Scientist: The target is the ChrB C-terminal domain-containing protein from a Deltaproteobacteria bacterium: MKTKTVYKFLMFVACLWSMTPNSFCGGRQVFATWDSFEVDKCASIWLIKRFIDPSAMFQFHPKGTHITEGIPFDVPDGNLSRNATKSSFEVLLEHYRLNDPALKKIGQVIHDIEINSWGRKKYKESLKVERDIMDIITRNHSDRDVLLEKAIKYFDQLYKEFDSSGRKTPLQ

The starting minibinder is: SLKEKLLKALEEYYGKRNKKVYEIFKKDIKEAFAKGYDDQHDVMEYVQAKVPEDWELFEELKEFRRAYIKLVE

Structure prediction before any mutation:
Amino acid sequence: MKTKTVYKFLMFVACLWSMTPNSFCGGRQVFATWDSFEVDKCASIWLIKRFIDPSAMFQFHPKGTHITEGIPFDVPDGNLSRNATKSSFEVLLEHYRLNDPALKKIGQVIHDIEINSWGRKKYKESLKVERDIMDIITRNHSDRDVLLEKAIKYFDQLYKEFDSSGRKTPLQ
Amino acid sequence: SLKEKLLKALEEYYGKRNKKVYEIFKKDIKEAFAKGYDDQHDVMEYVQAKVPEDWELFEELKEFRRAYIKLVE
């Protein structure tokens, strides 16, 4: 056995021991959606990345594509998709049983923007969040990586603000 | 009037882009006013309630709202 082969084998074994069971399978979950962005999709991508699966991969297809591989979200006929009463963000919260009070507050704001779009806004943050995210989308429509980086950073900050202001338990 | 503003904005946004969507929303907006709704939120909430499971029409109403704000402001 050559020294180079032994070193690679030992490094591989060491990596397996430090990895979680999900990482050990060697596969990463692939979440798939359309390459068209709005507040709900940006918030849903942030939620997946931060609270559901930090190692998730994302695939973006032309709008209207019927997605047959990976985990579809925020597309027609998907199980993780907006309906008449819930945004895709809220469906994800329910499906993954995410009970964090700050996430629920963000979900209420997303609902106000995406489901109650023509209605009277229930939360004072809703118009500002919509304006800020739509500005990010508009300014970066030609560079998806930059668009998502800025949107994720925006929701990171929004989460911090809601978590610090709404903290009622030590879990925040 | 609010009815005239809504229908004018709808025609400007959808008249050439998607006549089918234009005709659907025009009918529903007129119906809301005929039922006595007289506030923008109430009228358009009535229209949204007509399309709860239609993904495409629901998305078009969200887009129309953003376009309407730009056209009237």

Colleague: All structures and outcomes here are computed, and none has been checked by experiment.

Scientist: What does Asp39Asn/Glu53Ala/Trp55Tyr/Arg65Lys do to the binder?

Colleague: Predicted binding is much weaker. Loop residue 39 trades its salt bridge to target Arg120 for a hydrogen bond, and Ala53 loses a marginal contact. In helix 4, Tyr55 hydrogen-bonds to target Asp74 but leaves Ser81, while Lys65 keeps the salt bridge to target Glu130 but loses arginine's hydrogen bond to the Ser117 backbone. These losses may add up.

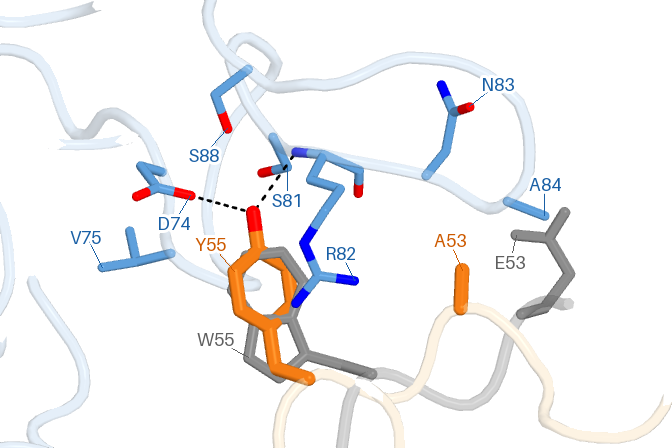
Trp55Tyr/Glu53Ala near target Asp74, Ser81, Arg82 and Ala84, with old side chains gray, new ones orange and target residues blue. Dashes in these pictures mark polar contacts in a single prediction; some don't hold up in repeat predictions, and the text doesn't count them.

Scientist: What about Asp39Tyr/Phe58Lys/Arg65Asn/Arg66Trp?

Colleague: It underperforms badly in silico, with no reliable placement on the target. The original Asp39, Arg65 and Arg66 form salt bridges, and Phe58, in helix 4, rests against target Arg82 and Ile115. Removing those charges and putting lysine beside Arg82 could both hurt.

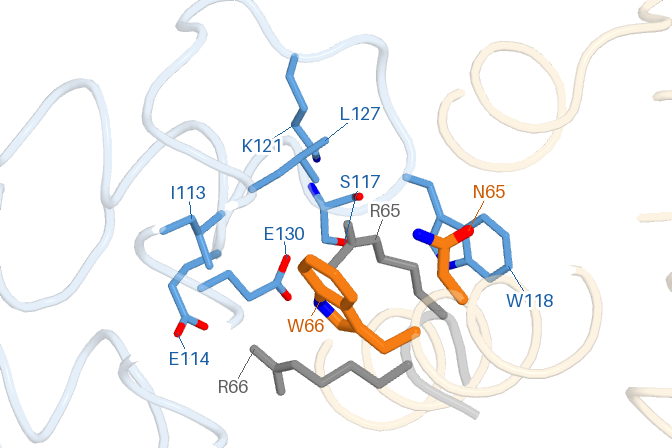
Arg65Asn/Arg66Trp overlaid on the earlier pose, near target Glu114, Ser117 and Glu130.

Scientist: And Trp55Asp/Arg65Glu?

Colleague: Predicted affinity is far lower, and the binding mode is uncertain. Aspartate probably cannot replace tryptophan's broad contact with target Asp74, Val75, Pro76, Ser81 and Arg82. Both new acids would also face acidic target residues, Asp74 and Glu130.

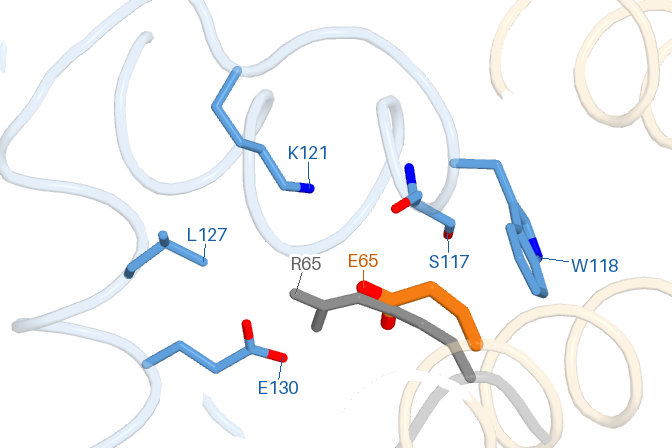
Arg65Glu near target Ser117, Trp118 and Glu130.

Scientist: How does Glu59Arg/Lys62Trp, in helix 4, fare?

Colleague: It is predicted to weaken binding sharply. Residue 59 loses its salt bridge to target Arg82 and sits near the like-charged target Lys63. Trp62 still touches and hydrogen-bonds to target Glu114, but cannot pair charges as lysine does. Complementary charge seems valuable here.

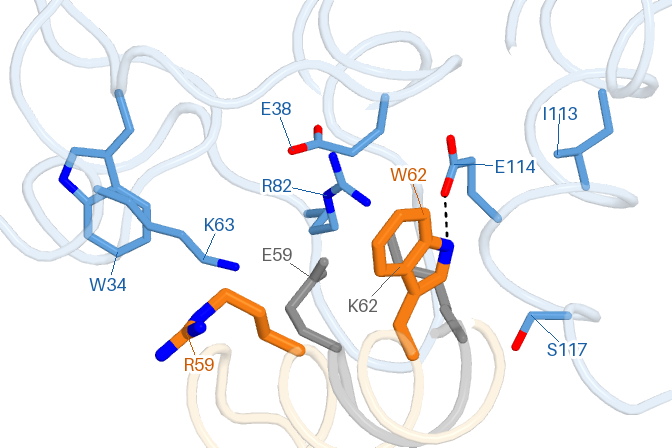
Lys62Trp/Glu59Arg near target Lys63, Arg82 and Glu114.

Scientist: What happens with Glu53Ala/Phe58Met?

Colleague: Predicted binding is reduced. Glu53 only grazes target Ala84, so the likelier cause is flexible Met58, which hardly reaches target Arg82 and Ile115, where the phenyl ring fits snugly.

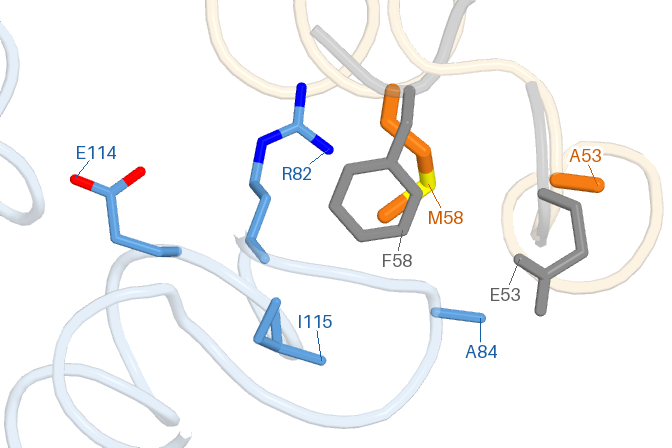
Phe58Met/Glu53Ala near target Arg82, Ala84 and Ile115.

Scientist: And Asp42Glu/Glu45Asp, in helix 3?

Colleague: Predicted binding is essentially unchanged. Residue 42 loses its salt bridge to target Arg120, and the shorter Asp45 only brushes target Gly119, suggesting both contacts are dispensable. Binder Gln48 switches its hydrogen bond from target Ser117 to the Ile115 backbone.

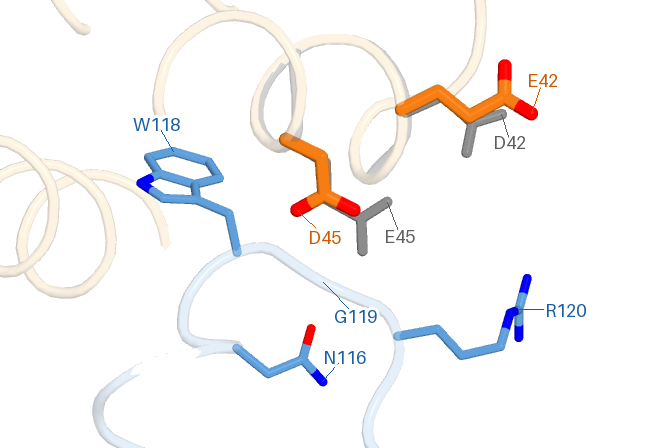
Glu45Asp/Asp42Glu near target Gly119 and Arg120.

Scientist: What does Arg65Ile/Arg66Gln do?

Colleague: Predicted affinity is much lower, and no dependable complex emerges. Both arginines pair with target Glu130, and Arg66 also reaches target Glu114 and Met134. Shorter, neutral side chains probably leave that acidic patch unmatched.

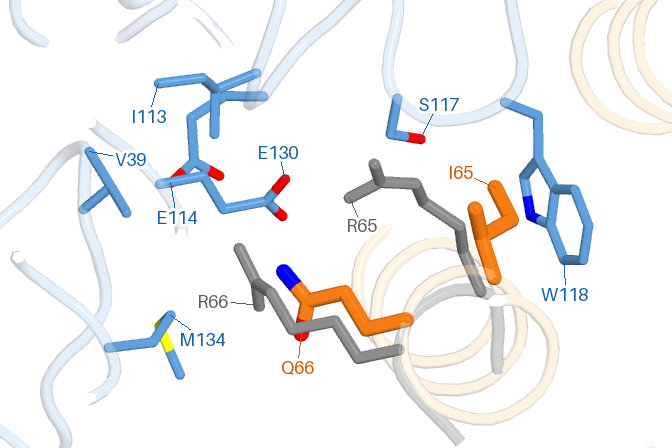
Arg65Ile/Arg66Gln overlaid on the earlier pose, near target Glu114, Glu130 and Met134.

Scientist: How about Gln48Thr/Phe58Ser?

Colleague: That pair underperforms in silico. Thr48, in helix 3, loses the hydrogen bond to target Ser117 and most contact with Trp118. Ser58 hydrogen-bonds to target Arg82 but gives up the ring's packing, apparently a poor exchange.

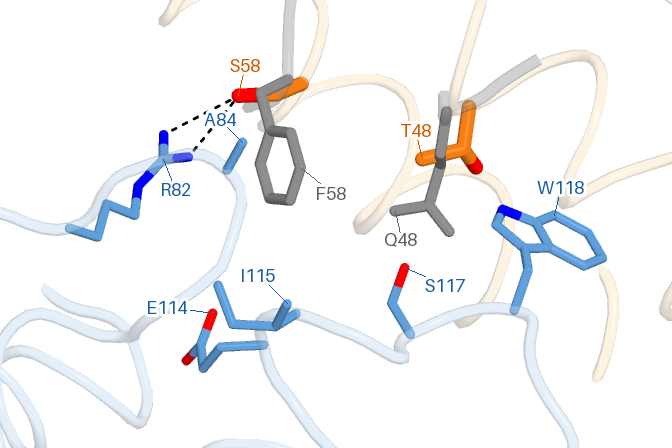
Phe58Ser/Gln48Thr near target Arg82, Ile115 and Ser117.

Scientist: And Glu53Thr/Trp55Tyr/Phe58His/Phe64Asp?

Colleague: Predicted binding is far weaker, with no trustworthy pose. Several aromatic contacts change together, including that of Phe64, in helix 4, with target Trp118. A charge against that ring may be costly, though this trial cannot isolate it.

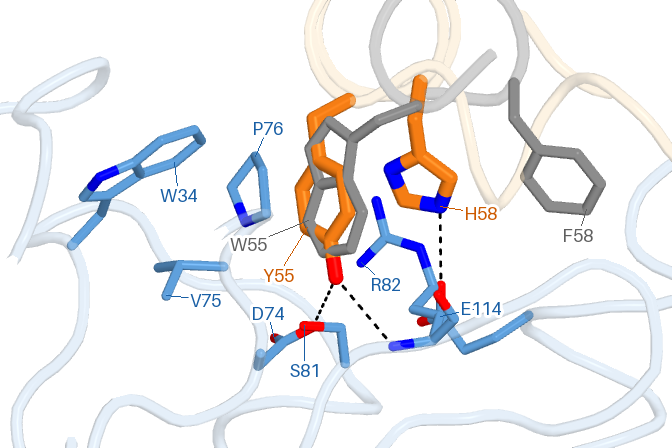
Trp55Tyr/Phe58His near target Val75, Pro76 and Arg82.

Scientist: What comes of Glu45Tyr/Trp55Phe?

Colleague: Predicted binding is greatly reduced. Tyr45 leaves target Gly119 and only skims Asn116. Phe55 keeps most of tryptophan's neighbours, losing target Ser81 and gaining Trp34. The smaller ring may fit less well, but the contacts do not explain so large a drop.

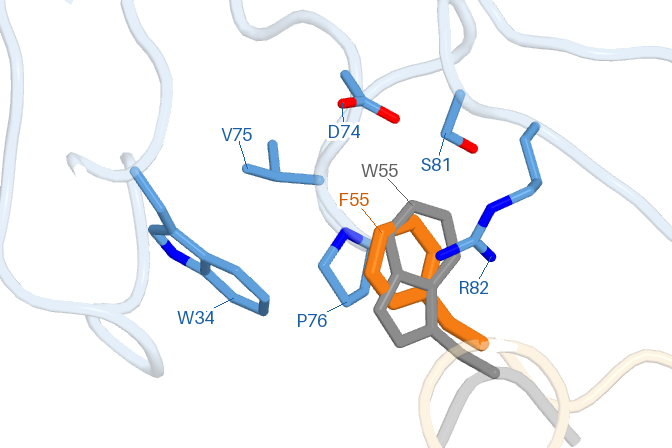
Trp55Phe near target Trp34, Pro76, Ser81 and Arg82.

Scientist: What about His41Asn/Asp42Glu/Gln48Trp/Glu59Phe?

Colleague: It is predicted to weaken binding greatly. In helix 3, Asn41 loses histidine's hydrogen bond to the target Trp118 backbone, and Trp48 leans on target Ser117 without hydrogen-bonding. Phe59 finds new packing but forfeits the salt bridge to target Arg82, and binder residues 39 and 42 both release target Arg120. Bulk apparently cannot replace these polar links.

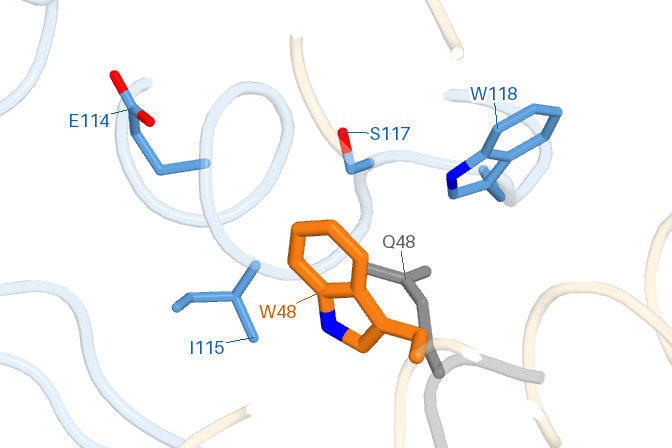
Gln48Trp near target Ile115, Ser117 and Trp118.

Scientist: And Met44Trp/Arg65Asn?

Colleague: This underperforms severely in silico, and its position on the target is unresolved. Met44, in helix 3, lies against target Trp118, where a large ring may crowd. Asparagine also lacks Arg65's reach and charge.

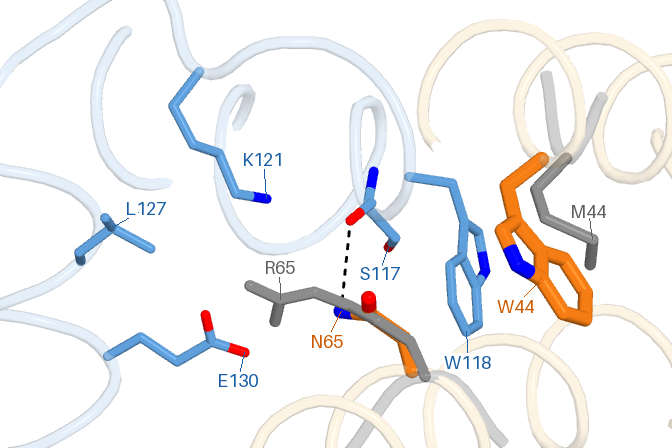
Arg65Asn/Met44Trp near target Ser117, Trp118 and Glu130.

Scientist: How does Trp55Tyr/Lys62Phe do?

Colleague: Predicted affinity is far lower. Tyr55 retains only target Pro76 and Arg82, while Phe62 touches target Glu114 without a salt bridge. Binder Arg66 also loses target Glu130. Reduced packing and lost charge pairing probably both contribute.

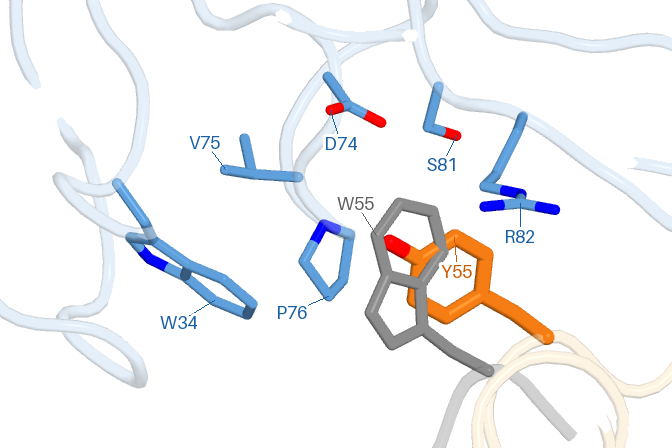
Trp55Tyr near target Asp74, Pro76 and Arg82.

Scientist: What does Tyr13Lys/Glu45Asn do?

Colleague: Predicted binding is improved, so this replaces the starting sequence as the working design. Residue 13, in helix 1, has no lasting target contact before or after, and Asn45 loosens its contact with target Gly119. Binder Gln48 shifts to the target Ile115 backbone, but it does that in unsuccessful trials too. The contacts leave the gain unexplained.

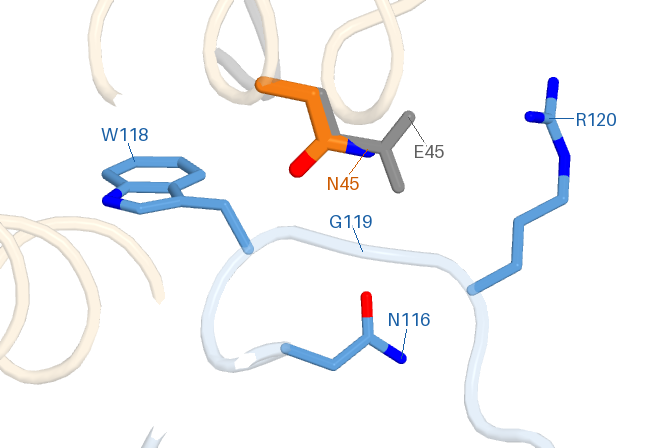
Glu45Asn near target Trp118 and Gly119.

Scientist: And adding Ile24Thr/Gln40Val/Pro52Lys/Ile69Leu?

Colleague: It outperforms the working design in silico and takes its place. Val40, in helix 3, sits against target Trp118, which glutamine only grazes in the preceding design. Loop residue Lys52 likewise makes fuller contact with target Ala84 than proline does. Residues 24 and 69, in helices 2 and 4, stay off the target. Closer nonpolar packing may help, but no edit is tested alone.

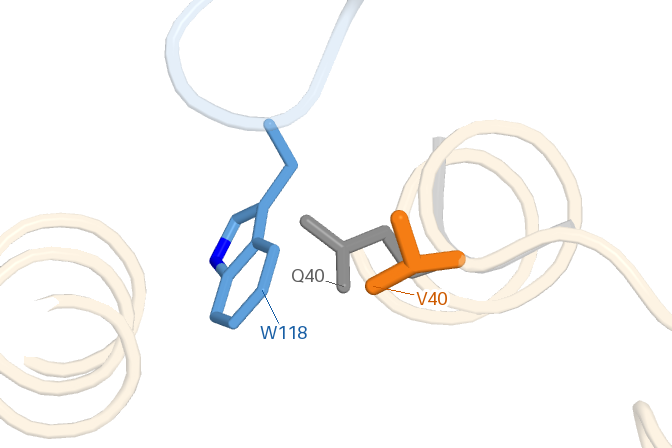
Gln40Val beside target Trp118.

Scientist: What about adding Lys5Val/Ala49Glu?

Colleague: Predicted binding is about the same, so neither edit is kept. These positions, in helices 1 and 3, make no persistent target contact with either side chain.

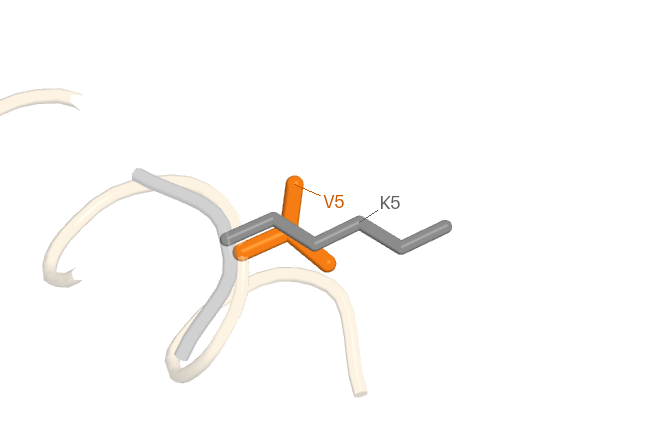
Lys5Val, with no target residue near enough to show.

Scientist: Which design is best overall?

Colleague: The one carrying Tyr13Lys/Ile24Thr/Gln40Val/Glu45Asn/Pro52Lys/Ile69Leu. Its predicted binding is much stronger than the start's, and its interface is confidently modelled: SLKEKLLKALEEKYGKRNKKVYETFKKDIKEAFAKGYDDVHDVMNYVQAKVKEDWELFEELKEFRRAYLKLVE

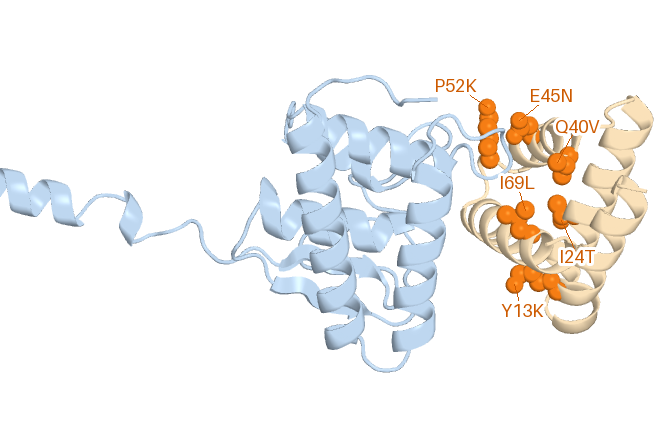
The final complex, with the target pale blue, the binder pale orange and changed side chains as orange spheres.

Scientist: So what does this target want from a binder?

Colleague: The predictions favor surrounding target Trp118 with nonpolar and aromatic side chains: binder Leu6, Val40, Met44, Leu61, Phe64 and Tyr68. Binder His41, Gln48 and Arg65 add hydrogen bonds to the target backbone nearby. Around target Arg82, they favor the large ring of binder Trp55 and a phenyl ring at 58.

They also favor matched charges: binder Asp39 with target Arg120, Glu59 with target Arg82, Lys62 with target Glu114, and Arg65 and Arg66 with target Glu130.

Avoid shrinking the rings at 55 and 58, replacing Arg65, or trading those salt bridges for bulk, although the evidence comes from combined edits. The gains in predicted binding come with changes at the rim and away from the interface, leaving these central residues intact.